# Side-chain edits at the interface of a minibinder and a DksA/TraR zinc finger protein

An arginine, flanked in its helix by lysines and a small alanine, marked the modelled binding site on the target, a zinc finger DksA/TraR C4-type domain-containing protein from the Patescibacteria group. A 93-residue minibinder was edited against this site in steps, each made on the best design so far, termed the parent. All structures, and the effect of every edit, were computed rather than measured.

Target sequence: MAFDEYKKILEEEKTKLETELAQIAHKNPKDPSDWEPKAPDMNPMMSDQSEMADVFEEMEIQAGLEYQLEERHKKVSAALKRIEDGAYGICSVCKKPIEEKRLKANPIAKNCIKHAVK

Starting binder sequence: GGGSPAEDAVKAKKVIRMIRSILKGLEKGEKLTAAEKIAKLKAVVDGLPEKHKVLATLFPEAKEQISDFTPERRESGFKYYLNVILEALEASQ

Here is the predicted structure of the unmutated complex.
Amino acid sequence: MAFDEYKKILEEEKTKLETELAQIAHKNPKDPSDWEPKAPDMNPMMSDQSEMADVFEEMEIQAGLEYQLEERHKKVSAALKRIEDGAYGICSVCKKPIEEKRLKANPIAKNCIKHAVK
Amino acid sequence: GGGSPAEDAVKAKKVIRMIRSILKGLEKGEKLTAAEKIAKLKAVVDGLPEKHKVLATLFPEAKEQISDFTPERRESGFKYYLNVILEALEASQ
Repeated sequence: MAFDEYKKILEEEKTKLETELAQIAHKNPKDPSDWEPKAPDMNPMMSDQSEMADVFEEMEIQAGLEYQLEERHKKVSAALKRIEDGAYGICSVCKKPIEEKRLKANPIAKNCIKHAVK
Repeated sequence: GGGSPAEDAVKAKKVIRMIRSILKGLEKGEKLTAAEKIAKLKAVVDGLPEKHKVLATLFPEAKEQISDFTPERRESGFKYYLNVILEALEASQ
């Protein structure tokens, strides 16, 4: 019952993550579950060594961002799966309800705060 | 280290003051970037007394939540983890 709000939040976050990933990455044709970063936009007059160094730095930043977004997307998708399976909001360790304040702050939480410090 | 009860008490009071100062600044409208929030939370975690250092294991999930795309959740996540630590320290005082 209370989880409809969290489902909507997680669905909105998943969509936003997929939009962000599509802007900086594409799916790996050899592994459909993996995302590959796109090359950043380049100045068509790029002939200067400092411009090439800037492109390389930007590619490293984007690869790091892609990894973080992909990891978050996995966690958001898993949380939506727990809602579908009827397991959302229950600590995976002690099987007691996860605190509402914790779910509000961190909707992907799998464990109550006591078991999150392990 | 910080294993003695007297040293832990001093460290706890210092971290409590640090958290209260951060929260007071937010109440007064101080705006912090995600990087500044991460740095402040790291300073809090690094200052923890030995008996509470297990709370440092919350830092990776807090860092991820503070980096969330949604500004509202970034702010509420930062406050939430600060208050979890604050309450644990105050209960031991």

1. Y81N shortened Tyr81 in helix 4 of the binder, which hydrogen-bonded to the target's Asn106. Introduced into the binder, the edit lowered the predicted affinity. The variant could not be placed reliably on the target. Asparagine can also form hydrogen bonds, but it probably lacked the reach of tyrosine.

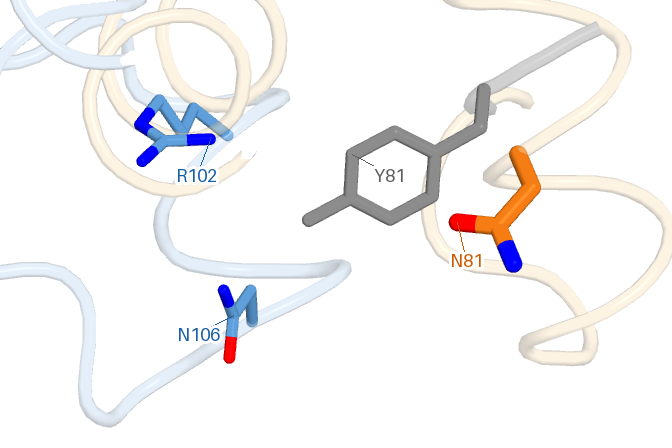
Y81N overlaid on the parent's pose, with the old side chain gray, the new one orange and target residues Arg102 and Asn106 blue. Throughout, dashed lines are the polar contacts of just the one model drawn; some don't hold up in repeat predictions, and the text doesn't count them.

2. E61K reversed the charge of Glu61 in binder helix 3, the salt-bridge partner of the target's Arg102. When it was introduced, looser binding was predicted. No dependable pose emerged, plausibly because an attraction to the arginine had become a repulsion.

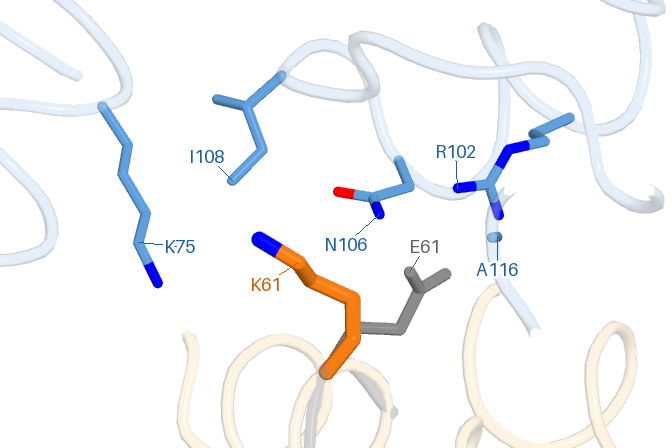
E61K overlaid on the parent's pose, near target Arg102 and Asn106.

3. Y80I replaced Tyr80 in binder helix 4, which lay against the target's Lys101, Arg102 and Ala105. The calculation suggested poorer binding, and the arrangement of the complex was uncertain. Although hydrophobic, a branched isoleucine may have been unable to cover the surface spanned by the flat ring.

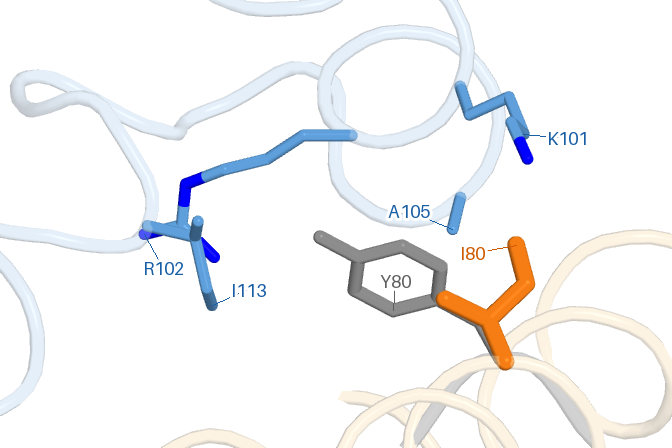
Y80I overlaid on the parent's pose, near target Lys101, Arg102 and Ala105.

4. Y80D exchanged the same tyrosine for a short acid beside the target's Lys101 and Arg102. Computationally, this binder bound less well than the parent. It had no well-defined placement, which suggested that a complementary charge could not substitute for the ring's packing.

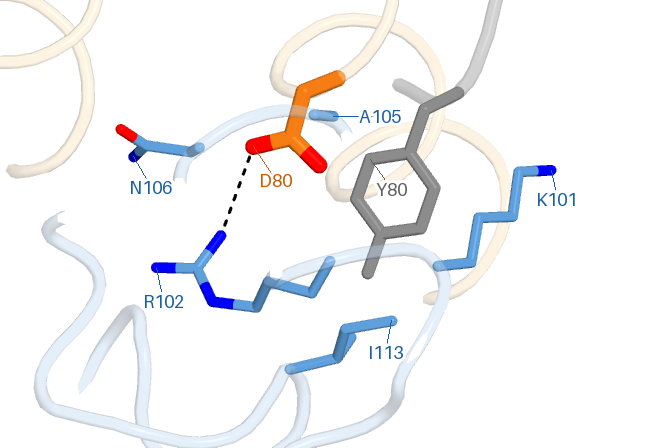
Y80D with target Lys101, Arg102 and Ala105.

5. Y80E put a longer acid in place of Tyr80 and its contacts with that basic helix. Once in the binder, it reduced the expected affinity. The pose was again unresolved, so one more methylene apparently did not make up for the missing ring.

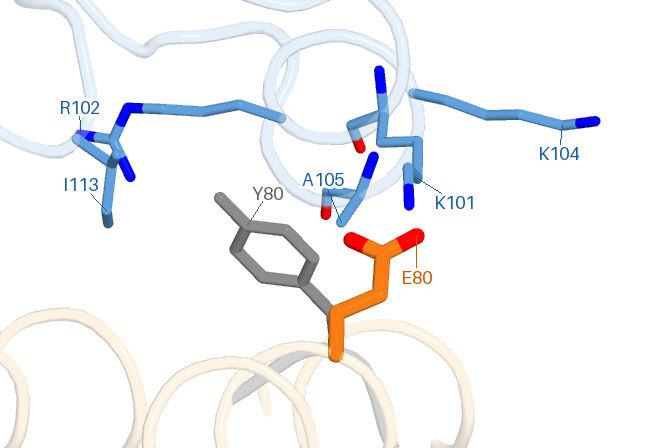
Y80E overlaid on the parent's pose, near target Lys101, Arg102 and Lys104.

6. E64I removed the charge of Glu64 in binder helix 3, which rested against the target's Arg72 and Lys75 and formed salt bridges with both. With this edit in place, modelled binding was looser. No trustworthy complex was obtained, but isoleucine cannot pair with either charge, and this was the likely cost.

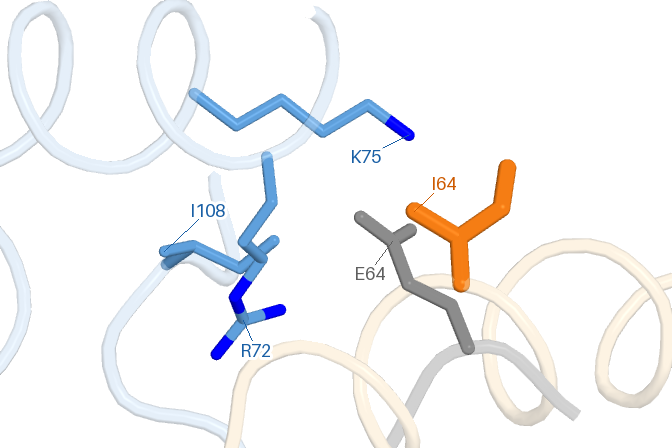
E64I overlaid on the parent's pose, near target Arg72, Lys75 and Ile108.

7. T57K lengthened Thr57 in binder helix 3, which touched the target's Val117 and hydrogen-bonded to its backbone. The prediction pointed to far better binding, and the edit was carried forward. Lys57 kept the packing on Val117 without that hydrogen bond. A long, positive side chain may have suited the target's nearby C-terminus, although the contacts alone did not explain so large a gain.

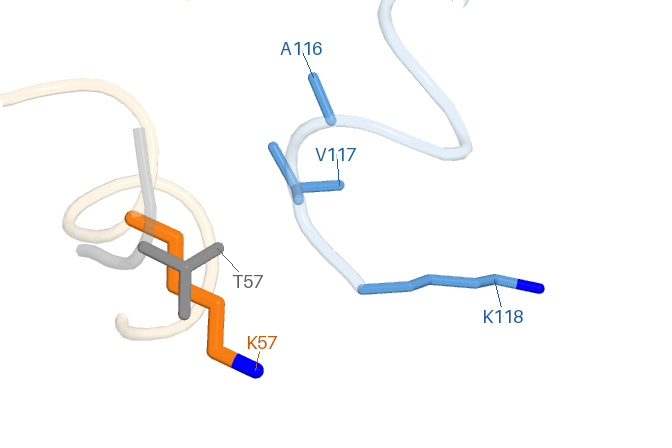
T57K with target Ala116, Val117 and Lys118.

8. S76I enlarged Ser76 in binder helix 4, which only grazed the target's Ala105. In the model, this binder compared favorably with the parent and replaced it. Ile76 lay against target Lys104 and Ala105, while the binder's Val54 regained a contact with target Val117. The larger nonpolar side chain probably filled space that serine had left open.

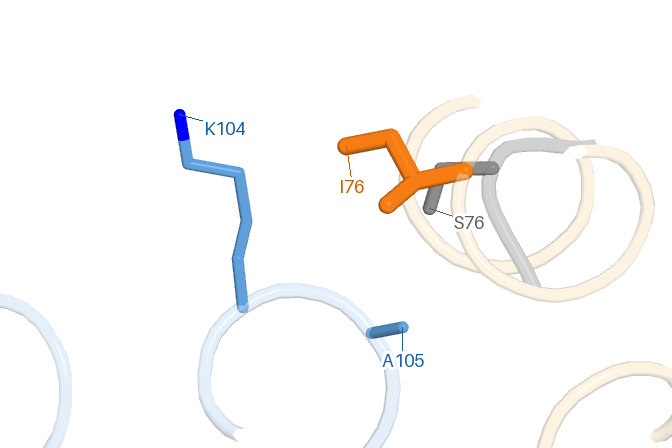
S76I with target Lys104 and Ala105.

9. E64Y placed an aromatic ring where the binder's Glu64 bridged the target's Arg72 and Lys75. Introduced into the parent, it greatly compromised the predicted affinity. Tyr64 hydrogen-bonded to target Glu13 and leaned on Arg72 and Ile108, while the binder's Gln65 lost its hydrogen bond to Arg72. Taken with E64I, this implied that packing was a poor exchange for the two salt bridges.

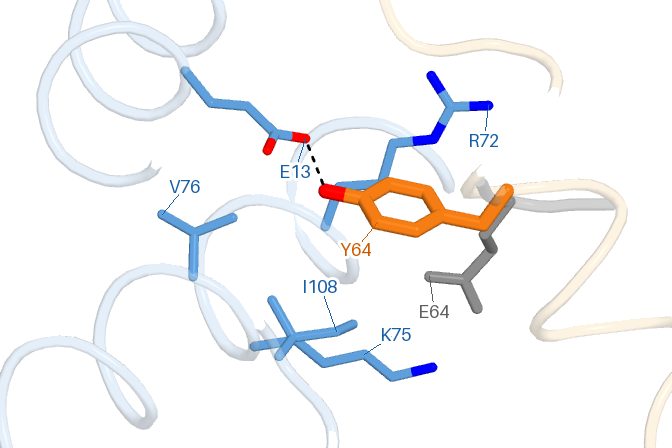
E64Y with target Glu13, Arg72, Lys75 and Ile108.

10. E61D trimmed one methylene from the binder's Glu61, which in this parent paired with target Arg102 and hydrogen-bonded to Asn106. When it was introduced, much looser binding was predicted. Asp61 kept both interactions, but contacts shifted elsewhere. The binder's Gln65, Phe69 and Ile76 lost contacts with target Arg72, Lys16 and Lys104, respectively, while Phe69 and Tyr80 found new ones. The shorter acid may have reached its partners only by displacing the rest of the binder.

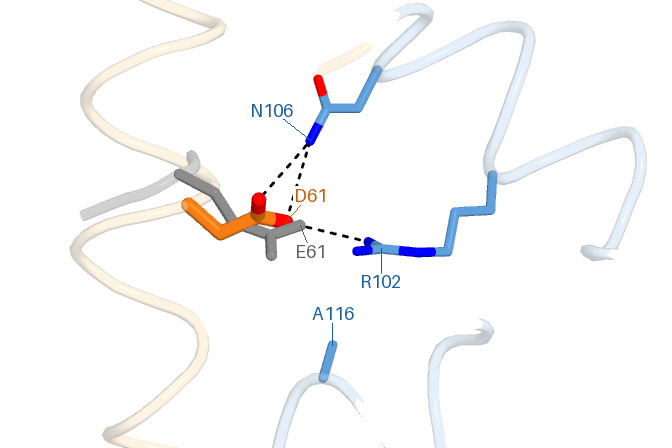
E61D with target Arg102, Asn106 and Ala116.

11. Q65E added a charge at Gln65 in binder helix 3, which hydrogen-bonded to the target's Arg72 and the backbone of Ala105, and touched Ala105 and Asn106. The calculation suggested essentially unchanged binding, and the parent was retained. Glu65 formed a salt bridge with Arg72 and stayed against Asn106. The new ion pair perhaps offset the lost contacts with Ala105.

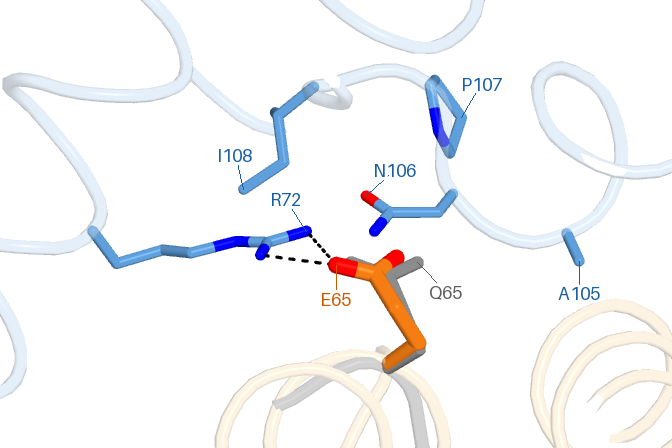
Q65E with target Arg72, Ala105 and Asn106.

12. K57L replaced the binder's Lys57, which now both touched target Val117 and hydrogen-bonded to the backbone of the terminal Lys118. Computationally, the variant compared unfavorably with the parent. Leu57 preserved only the Val117 contact. Since threonine, leucine and lysine all touched that valine, the advantage of lysine probably lay in its reach and charged tip.

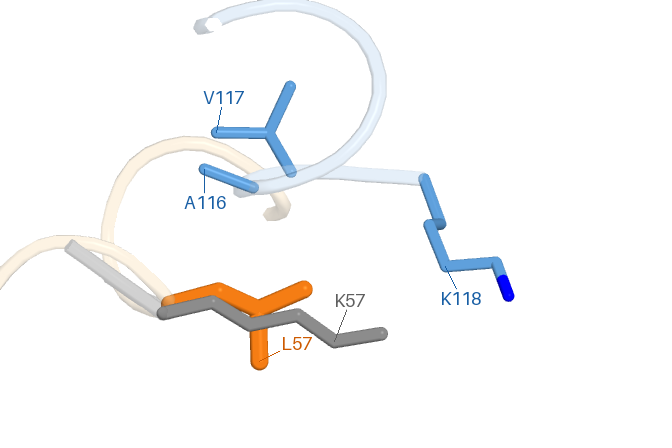
K57L with target Ala116, Val117 and Lys118.

13. Y80E was repeated on the parent carrying T57K/S76I, where Tyr80 still covered the target's Lys101, Arg102 and Ala105. In this binder, the edit sharply reduced the predicted affinity. No reliable pose was found, suggesting that the gains elsewhere had not made the ring dispensable.

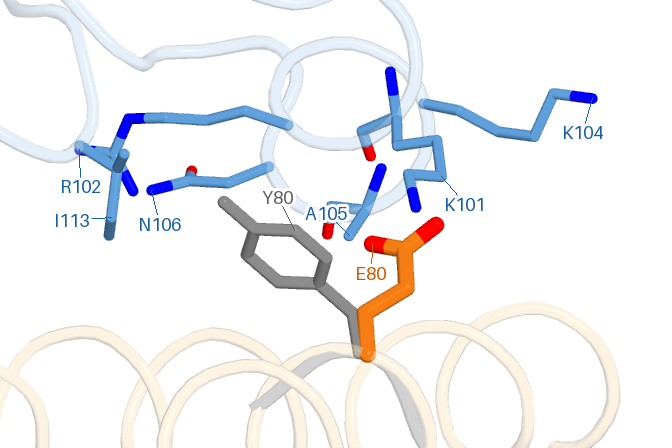
Y80E overlaid on the parent's pose, near target Lys101, Arg102 and Ala105.

14. Q65D substituted a short acid for the binder's Gln65, which linked the target's Arg72, Ala105 and Asn106. With this edit in place, modelled binding loosened. Asp65 paired with Arg72 and touched Asn106, just as Glu65 had. The contacts therefore did not separate the two acids, although the shorter one may have made them with poorer geometry.

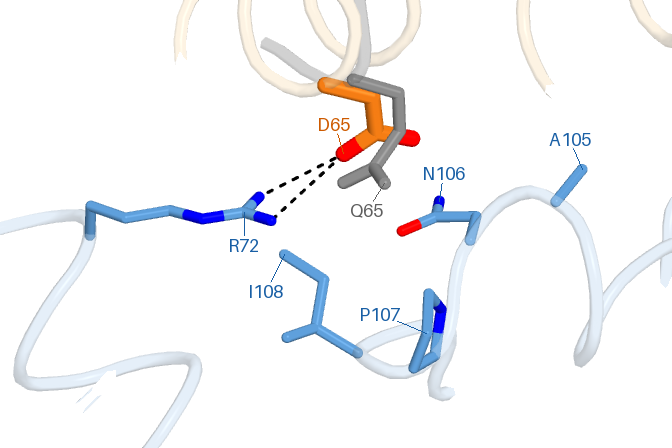
Q65D with target Arg72, Ala105 and Asn106.

15. L58R altered Leu58 in binder helix 3, which nestled among the target's Ile113, Ala116 and Val117. The prediction indicated far poorer binding and left the binder's position uncertain. This nonpolar patch probably offered nothing to repay the cost of stripping water from a charged guanidinium group.

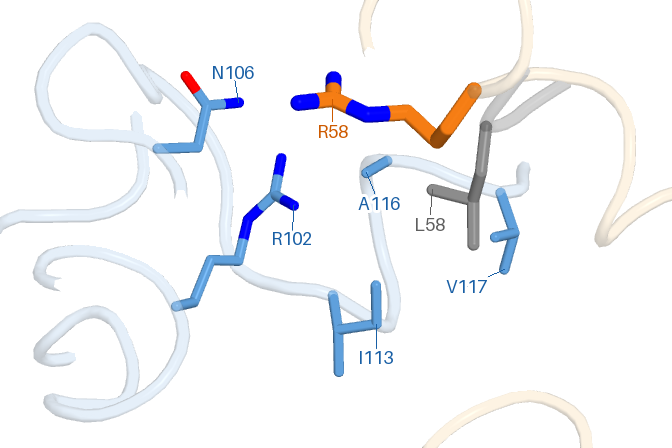
L58R overlaid on the parent's pose, near target Ile113, Ala116 and Val117.

16. D68K reversed the charge of Asp68, which sat in the loop between binder helices 3 and 4, close to the like-charged Glu13 of the target. In the model, this binder bound less well than the parent. Lys68 only brushed target Glu13, Gln68 and Leu69. The binder's Phe69 traded target Lys16 for Pro107, and its Gln65 gained a hydrogen bond to Asn106 but lost packing on Ala105. No salt bridge formed, and a positive charge may have been unwelcome near the target's Arg72.

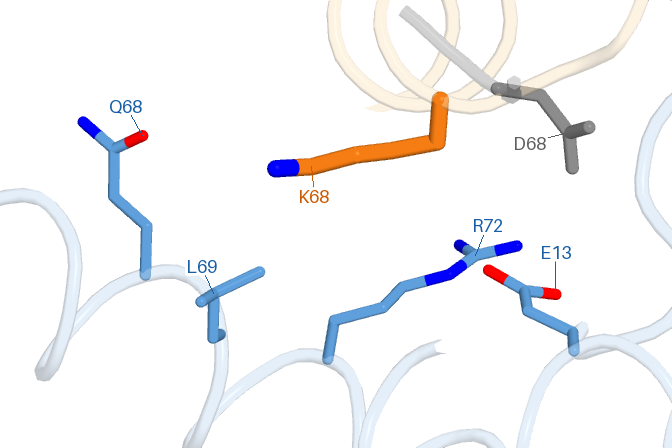
D68K with target Glu13, Gln68, Leu69 and Arg72.

17. F69W enlarged Phe69 in the same binder loop, which rested on the target's Glu13 and Lys16. Introduced into the binder, it left the expected affinity about the same and was not kept. Trp69 touched the same two residues, so the larger ring apparently added little useful contact.

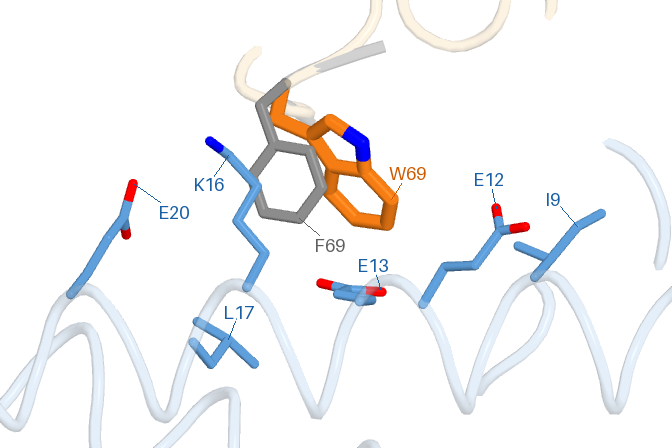
F69W with target Glu13, Lys16, Leu17 and Glu20.

18. E61Q kept the length but removed the charge of the binder's Glu61, the partner of target Arg102 and Asn106. When it was introduced, far looser binding was predicted. Gln61 hydrogen-bonded to Arg102 and the backbone of target Ala116. The binder's Glu87 gained a salt bridge with target Lys101, but its Gln65 and Ile76 lost contacts. Together with E61K and E61D, this suggested that the position needed both the charge and the length of glutamate.

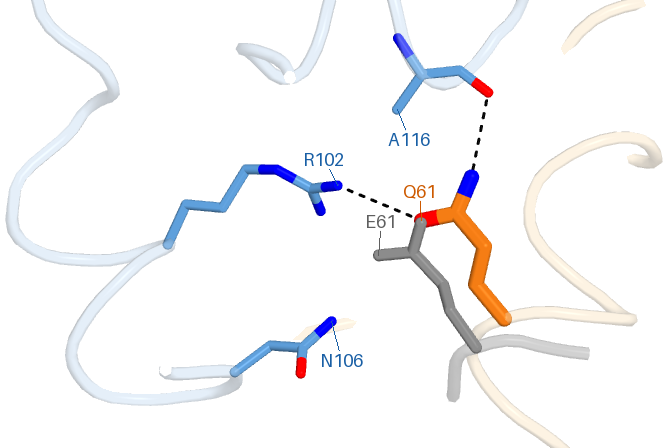
E61Q with target Arg102, Asn106 and Ala116.

19. D68V put a small nonpolar residue in place of the binder's Asp68, beside the target's acidic Glu13. The calculation suggested better binding, and the edit was kept. Val68 made only glancing contact with target Glu13 and Arg72. The binder's Phe69 gained a contact with target Glu20, while its Ile76 lost the one with Lys104. In view of D68K, a neutral residue probably relieved the repulsion from Glu13 without creating another with Arg72.

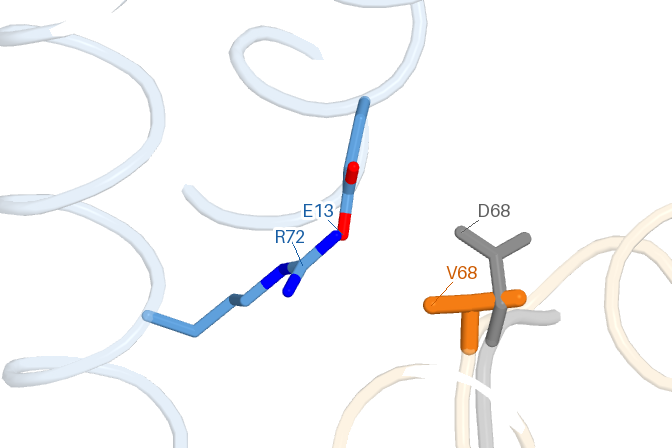
D68V with target Glu13 and Arg72.

The best design carried T57K/S76I/D68V. It was predicted to bind far better than the starting design, and its interface was modelled with confidence.

Final binder sequence: GGGSPAEDAVKAKKVIRMIRSILKGLEKGEKLTAAEKIAKLKAVVDGLPEKHKVLAKLFPEAKEQISVFTPERREIGFKYYLNVILEALEASQ

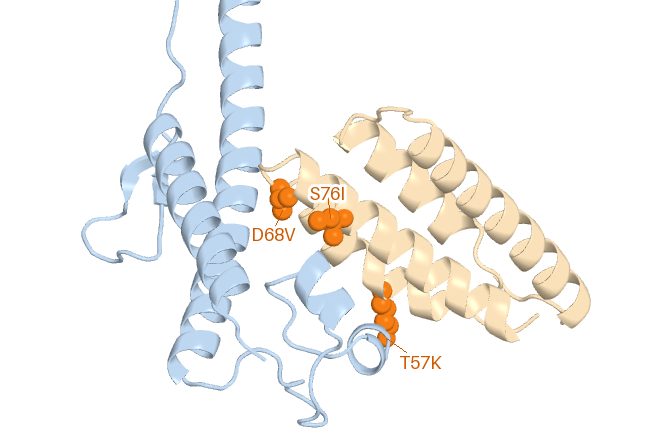
The final complex, with the target pale blue, the binder pale orange and the side chains that differ from the start as orange spheres.

Overall, the predictions favored a binder that met the target's basic residues with well-placed acids: Glu61 against target Arg102 and Asn106, and Glu64 against Arg72 and Lys75. They also favored the ring of Tyr80 across target Lys101, Arg102 and Ala105, and Tyr81 within reach of Asn106. The target's nonpolar patch of Ile113, Ala116 and Val117 was covered by the binder's Leu58, flanked by Val54 and Val84, neither of which was varied.

Around these contacts, the preferred binder residues were a lysine at 57 by the target's C-terminus, a nonpolar isoleucine at 76 and a small neutral valine at 68. Position 65 accepted glutamine or glutamate, and position 69 phenylalanine or tryptophan. The predictions argued against shortening the side chains at 61, 65 or 81, removing the charge at 61 or 64, giving up the ring at 80, and placing a positive charge at 58 or either charge at 68.